The surface this antibody covers on its target, a MmcQ/YjbR family DNA-binding protein from Actinomycetota, spans strands, loops and parts of helices, with a mix of charged, polar and hydrophobic side chains. The binder is an Fv, and residues are numbered sequentially along each chain.

Target: MATMTDLDELALALPHATKERDGEGRPAYKVHGKLFCLHRSRRPDAVDPATGERLDDVLMFRVADLDVKELLLSDDRGIYFTTPHFNGYPAVLVRIPELAHLDRGELHDLVAEAWLTRAQKRVAKAWLAENAEG

Starting design: VH: QVQLVQSGAEVKKPGASVKVSCKASGYNFTKYYMHWVRQAPGQGLEWMGRIYANNGLIKYAPRLQDRVTMTRDTSTSTVYMELSSLRSEDTAVYYCARQASPTMDYWGQGTTVTVSS VL: DVVMTQSPLSLPVTLGQPASISCKSSQSVVESNGESYLNWFQQRPGQSPRRLIYEVDERASGVPDRFSGSGSGTDFTLKISRVEAEDVGVYYCMQNKEFPDTFGQGTRLEIK

All structures and outcomes here come from computer prediction, and none has been checked by experiment. Each mutant is made from, and compared with, the best design so far, called the template.

Problem: What does Y33→F in heavy-chain CDR-H1 do?

Solution: It is predicted to be strongly deleterious. Heavy-chain Y33 rests against target P84, but with phenylalanine the complex cannot be modelled with confidence. Only a hydroxyl is removed, so the packing contact alone does not explain the loss.

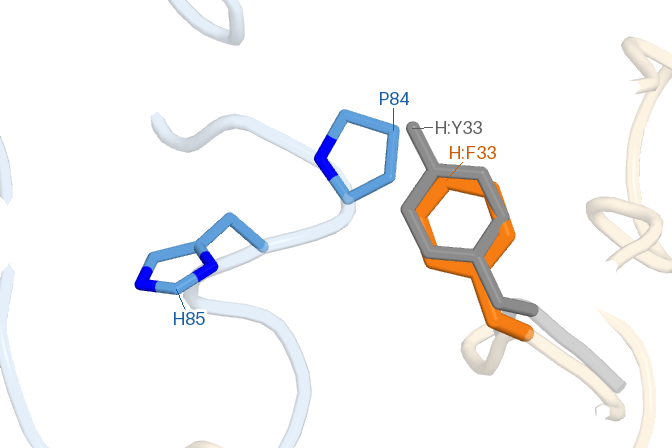
Heavy-chain Y33→F, with the old side chain in gray, the new one in orange, and target P84 and H85 in blue. Here and below, any dashes link polar atoms that lie close in one sampled model; the discussion ignores those that don't recur across predictions.

Problem: How does E31→H in light-chain CDR-L1 fare?

Solution: This mutant is predicted to bind far worse. The glutamate forms a hydrogen bond with target S41 and a salt bridge with target R43, while the mutant has no reliable placement. Histidine carries no negative charge and is probably a poor partner for the arginine.

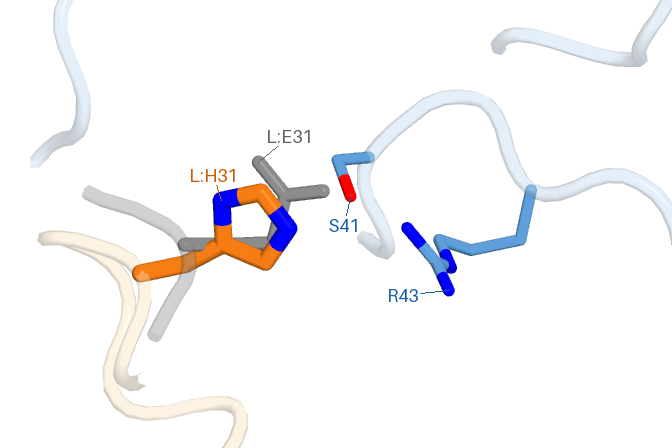
Light-chain E31→H beside target S41 and R43.

Problem: What follows from E55→Q in light-chain CDR-L2?

Solution: The mutation is predicted to impair binding severely. The glutamate lies against target Y89, hydrogen-bonds to it, and pairs with target R118. Glutamine keeps nearly the same shape, yet the binding mode becomes uncertain, suggesting that the charge matters.

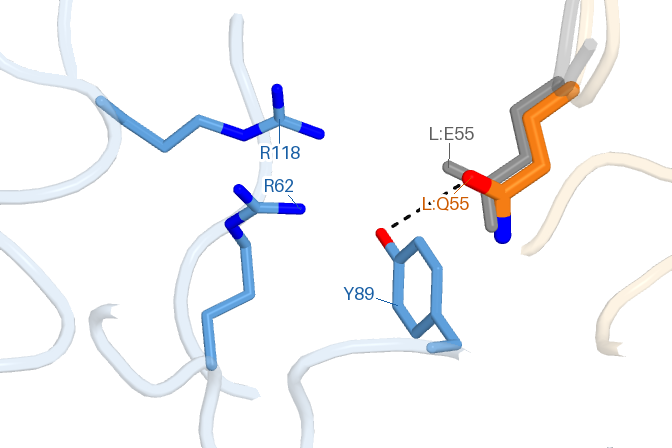
Light-chain E55→Q with target R62, Y89 and R118.

Problem: How does K97→L in light-chain CDR-L3 compare with the template?

Solution: It comes out behind in the prediction. The lysine uses its backbone to hydrogen-bond with target R43, and the mutant yields no dependable complex. Leucine has the same backbone groups, so that bond does not account for the result.

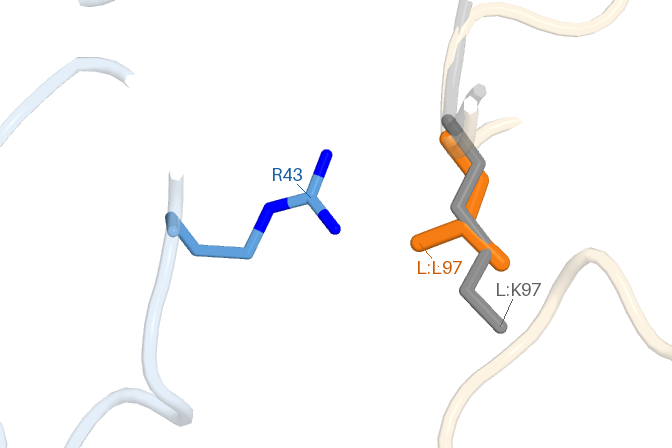
Light-chain K97→L near target R43.

Problem: What is the effect of S101→Q in heavy-chain CDR-H3?

Solution: It is predicted to be damaging. The serine sits against target Y89, whereas the glutamine mutant cannot be positioned reliably. A longer side chain may be hard to fit where this loop meets the target.

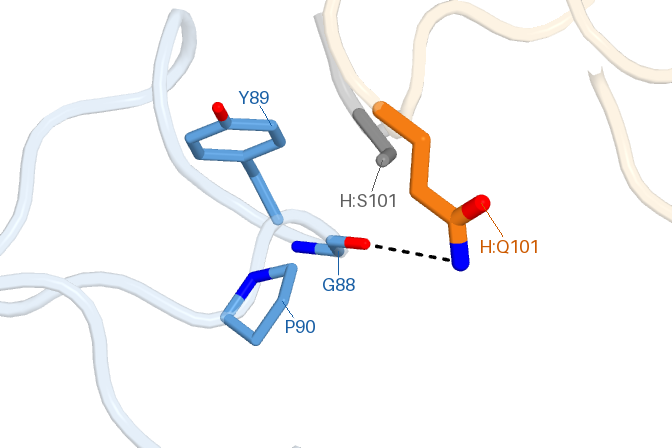
Heavy-chain S101→Q with target G88, Y89 and P90.

Problem: What happens with Y52→A in heavy-chain CDR-H2?

Solution: The prediction puts this mutant far behind. Like heavy-chain Y33, this tyrosine presses on target P84, and without it no convincing complex emerges. Aromatic rings pack well against proline, and the methyl group of alanine probably cannot supply that surface.

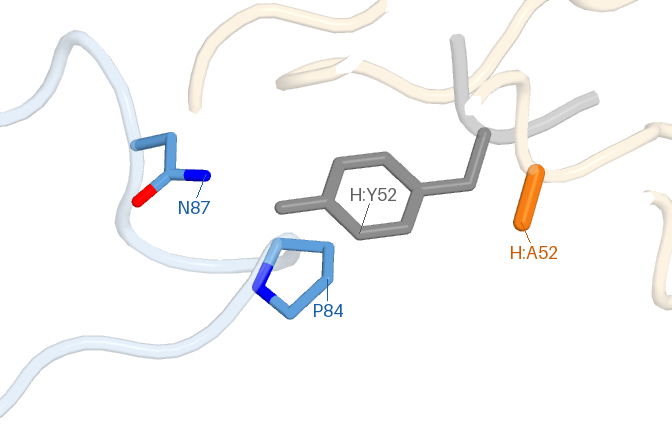
Heavy-chain Y52→A beside target P84 and N87.

Problem: How does E35→N in light-chain CDR-L1 affect the design?

Solution: Much worse binding is predicted. The glutamate touches target L38 and R40, forms a salt bridge with that arginine, and hydrogen-bonds to the backbone and side chain of target S41. The mutant's placement is unresolved, plausibly because the shorter, neutral asparagine cannot replace the charge pair.

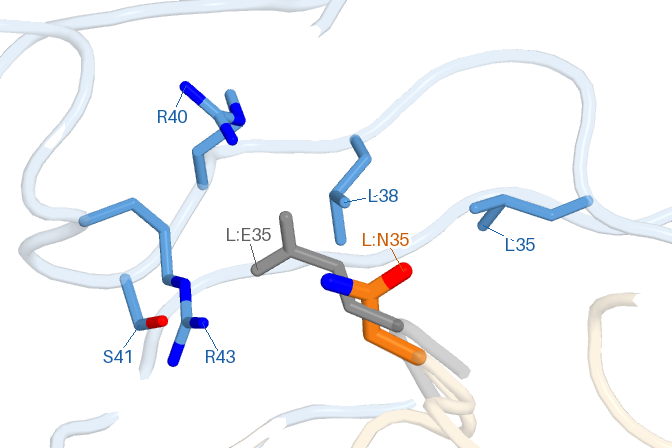
Light-chain E35→N among target L35, L38, R40, S41 and R43.

Problem: What does N33→S in light-chain CDR-L1 do?

Solution: It is predicted to be beneficial, and the mutant becomes the template. The asparagine lies against target D22 and L38 and hydrogen-bonds to the backbone of target H39; the serine rests on target R40 instead. Light-chain S32 gains a hydrogen bond to target D22 and light-chain E31 packs against target R43, although light-chain E35 loses its hydrogen bonds to target S41. The smaller side chain may let the whole loop settle more favorably.

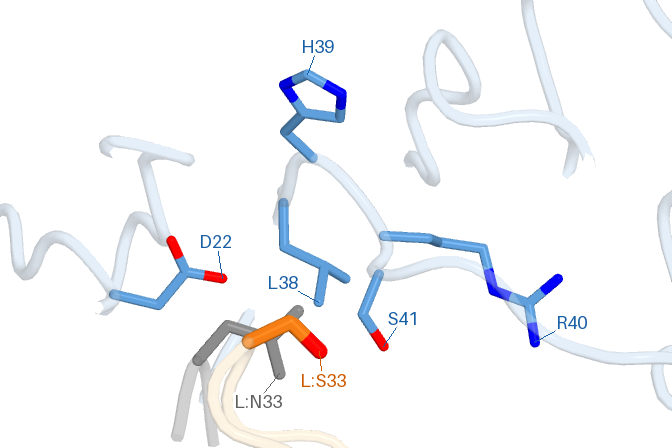
Light-chain N33→S with target D22, L38, H39, R40 and S41.

Problem: How does K31→F in heavy-chain CDR-H1 fare?

Solution: This mutant is predicted to bind worse. Both residues hydrogen-bond through their backbone to target N87, so the contacts offer no clear cause. The lysine pairs with target E70 in the starting design, though not in this template, and a looser electrostatic attraction might still count.

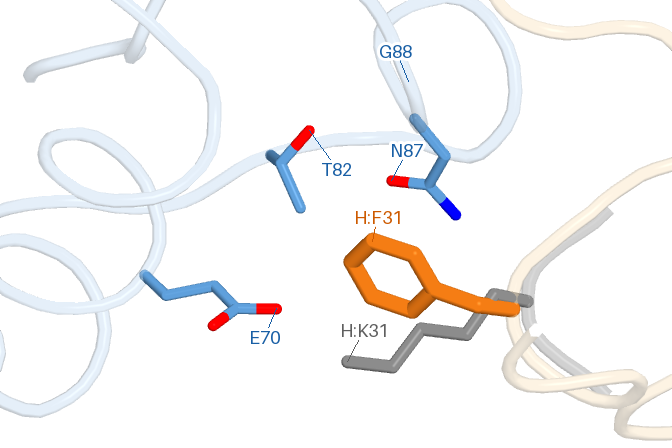
Heavy-chain K31→F with target E70, T82, N87 and G88.

Problem: What follows from Q99→K in heavy-chain CDR-H3?

Solution: The mutation is predicted to be deleterious. Glutamine only grazes target H85, while lysine hydrogen-bonds to it. However, light-chain E31 and S33 lose their packing against target R43 and R40, respectively, and light-chain S32 loses its hydrogen bond to target D22. These losses appear to outweigh the local gain.

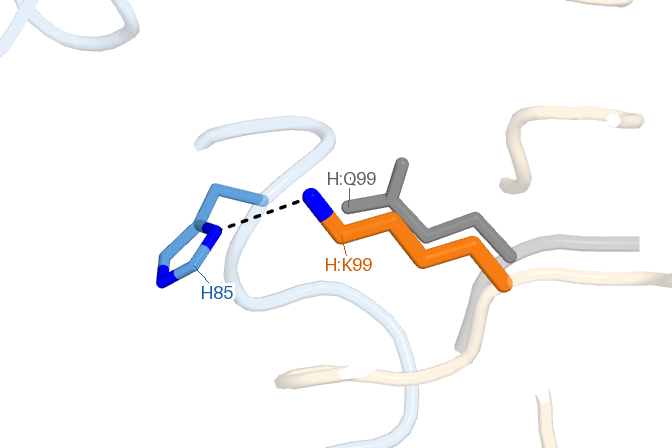
Heavy-chain Q99→K beside target H85.

Problem: What is the effect of A100→N in heavy-chain CDR-H3?

Solution: It is predicted to impair binding. Either residue merely brushes target N87 and G88. Meanwhile, light-chain E31 stops packing against target R43, and light-chain S32 gives up both packing and hydrogen bonding with target D22. The larger side chain may shift the overall fit while adding nothing locally.

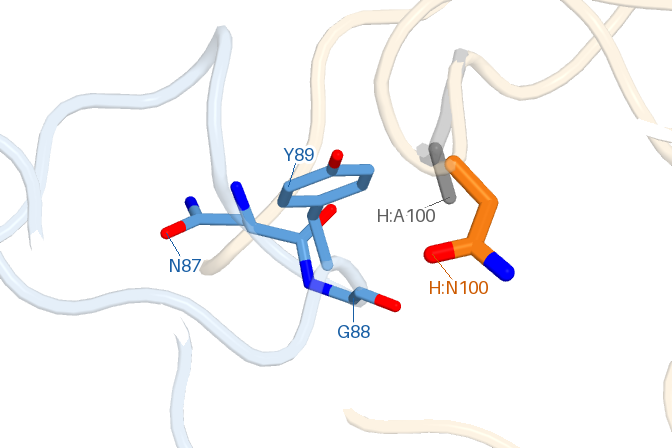
Heavy-chain A100→N near target N87, G88 and Y89.

Problem: How does S101→G in heavy-chain CDR-H3 compare with the template?

Solution: It comes out ahead in the prediction and joins light-chain N33→S in the template. The serine's contact with target Y89 gives way to a hydrogen bond between the backbones of the glycine and target N87. Having no side chain may let the loop approach more closely, which would also fit the setback with glutamine here.

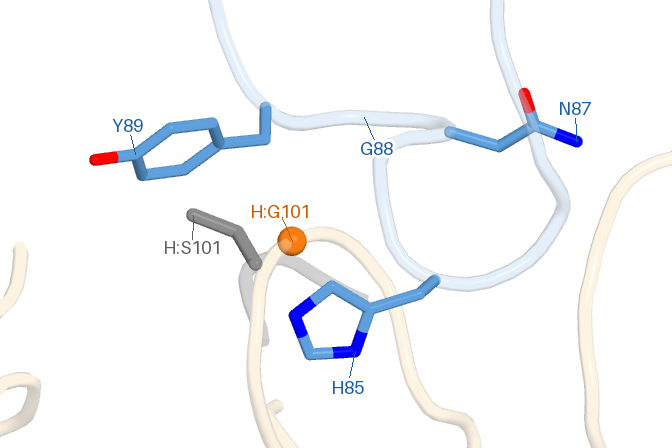
Heavy-chain S101→G with target H85, N87, G88 and Y89.

Problem: What happens with P102→D in heavy-chain CDR-H3?

Solution: It is predicted to be highly damaging. Proline leans on target Y89, whereas aspartate makes only glancing contact with target H85. Heavy-chain Y32 and A100 gain packing against target G88, and heavy-chain G101 forms a backbone-to-backbone hydrogen bond with target H85, but these do not compensate. A charged group is probably ill suited to this aromatic patch.

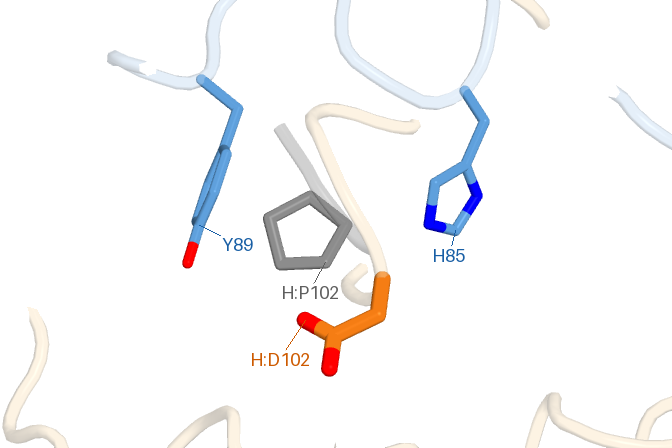
Heavy-chain P102→D beside target H85 and Y89.

Problem: What does E35→W in light-chain CDR-L1 do?

Solution: The mutant falls far behind in the prediction. In the template, the glutamate still touches target L38 and R40 and keeps its salt bridge to the latter. Tryptophan gives no trustworthy arrangement. Since asparagine also fares badly, the missing charge is the likely common cause, perhaps compounded here by bulk.

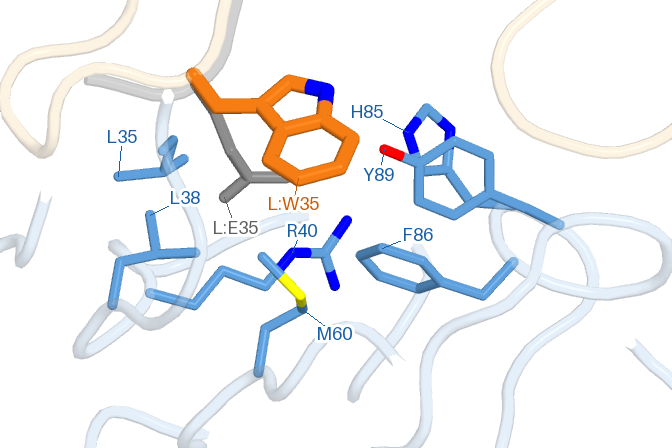
Light-chain E35→W among target L35, L38, R40, M60, H85, F86 and Y89.

Problem: How does P102→Y in heavy-chain CDR-H3 fare?

Solution: It is predicted to improve binding and is kept. Where proline packs only against target Y89, tyrosine also reaches target H85 and F86. Heavy-chain Y32 and A100 settle against target G88, and heavy-chain Q99 hydrogen-bonds to target H85. Heavy-chain G101 trades its backbone bond with target N87 for one with target H85. An uncharged ring seems to suit this patch, with tyrosine covering more of it than proline.

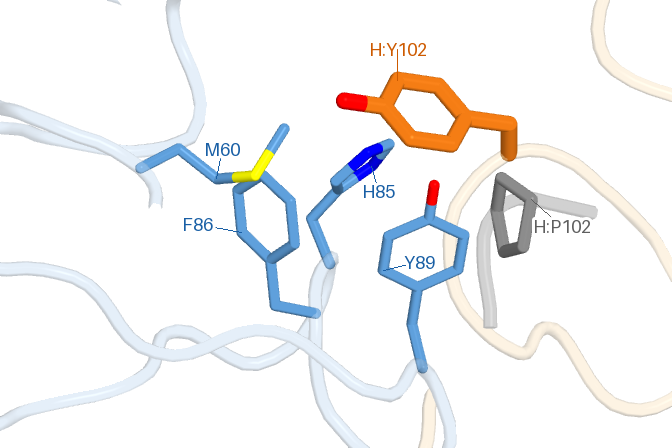
Heavy-chain P102→Y with target M60, H85, F86 and Y89.

The best design overall combines light-chain N33→S with heavy-chain S101→G and P102→Y. It is predicted to bind far better than the starting design, and its interface is modelled with confidence.

Final design: VH: QVQLVQSGAEVKKPGASVKVSCKASGYNFTKYYMHWVRQAPGQGLEWMGRIYANNGLIKYAPRLQDRVTMTRDTSTSTVYMELSSLRSEDTAVYYCARQAGYTMDYWGQGTTVTVSS VL: DVVMTQSPLSLPVTLGQPASISCKSSQSVVESSGESYLNWFQQRPGQSPRRLIYEVDERASGVPDRFSGSGSGTDFTLKISRVEAEDVGVYYCMQNKEFPDTFGQGTRLEIK

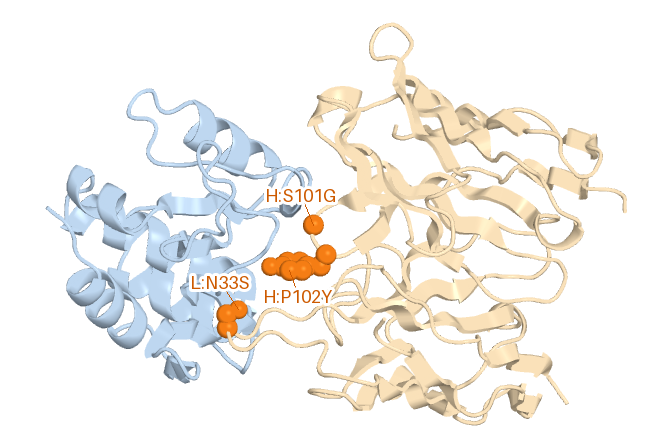
The whole final complex, with the target in pale blue, the binder in pale orange, and side chains that differ from the start as orange spheres.

Against this target, the predictions favor acidic light-chain residues facing its basic surface. Light-chain E31 pairs with target R43, and light-chain E35 with target R40. Glutamate is also preferred to glutamine at light-chain 55, against target Y89, although its salt bridge to target R118 is absent from the final model. Light-chain D57 and E58 pair with target K34, and the latter also with target R118, but neither is tested by mutation.

On the heavy chain, the predictions favor tyrosines: at 33 and 52 against target P84, and at 102 against target H85, F86 and Y89. They prefer small residues at several loop positions, namely alanine at heavy-chain 100, glycine at heavy-chain 101 and serine at light-chain 33.

They disfavor removing the tested light-chain negative charges, trimming the tyrosines around target P84, and placing aspartate against the aromatic patch. Hydrophobic replacements for heavy-chain K31 and light-chain K97 are also predicted to do harm, as is lysine at heavy-chain 99, whose new hydrogen bond comes with lost contacts elsewhere in the interface.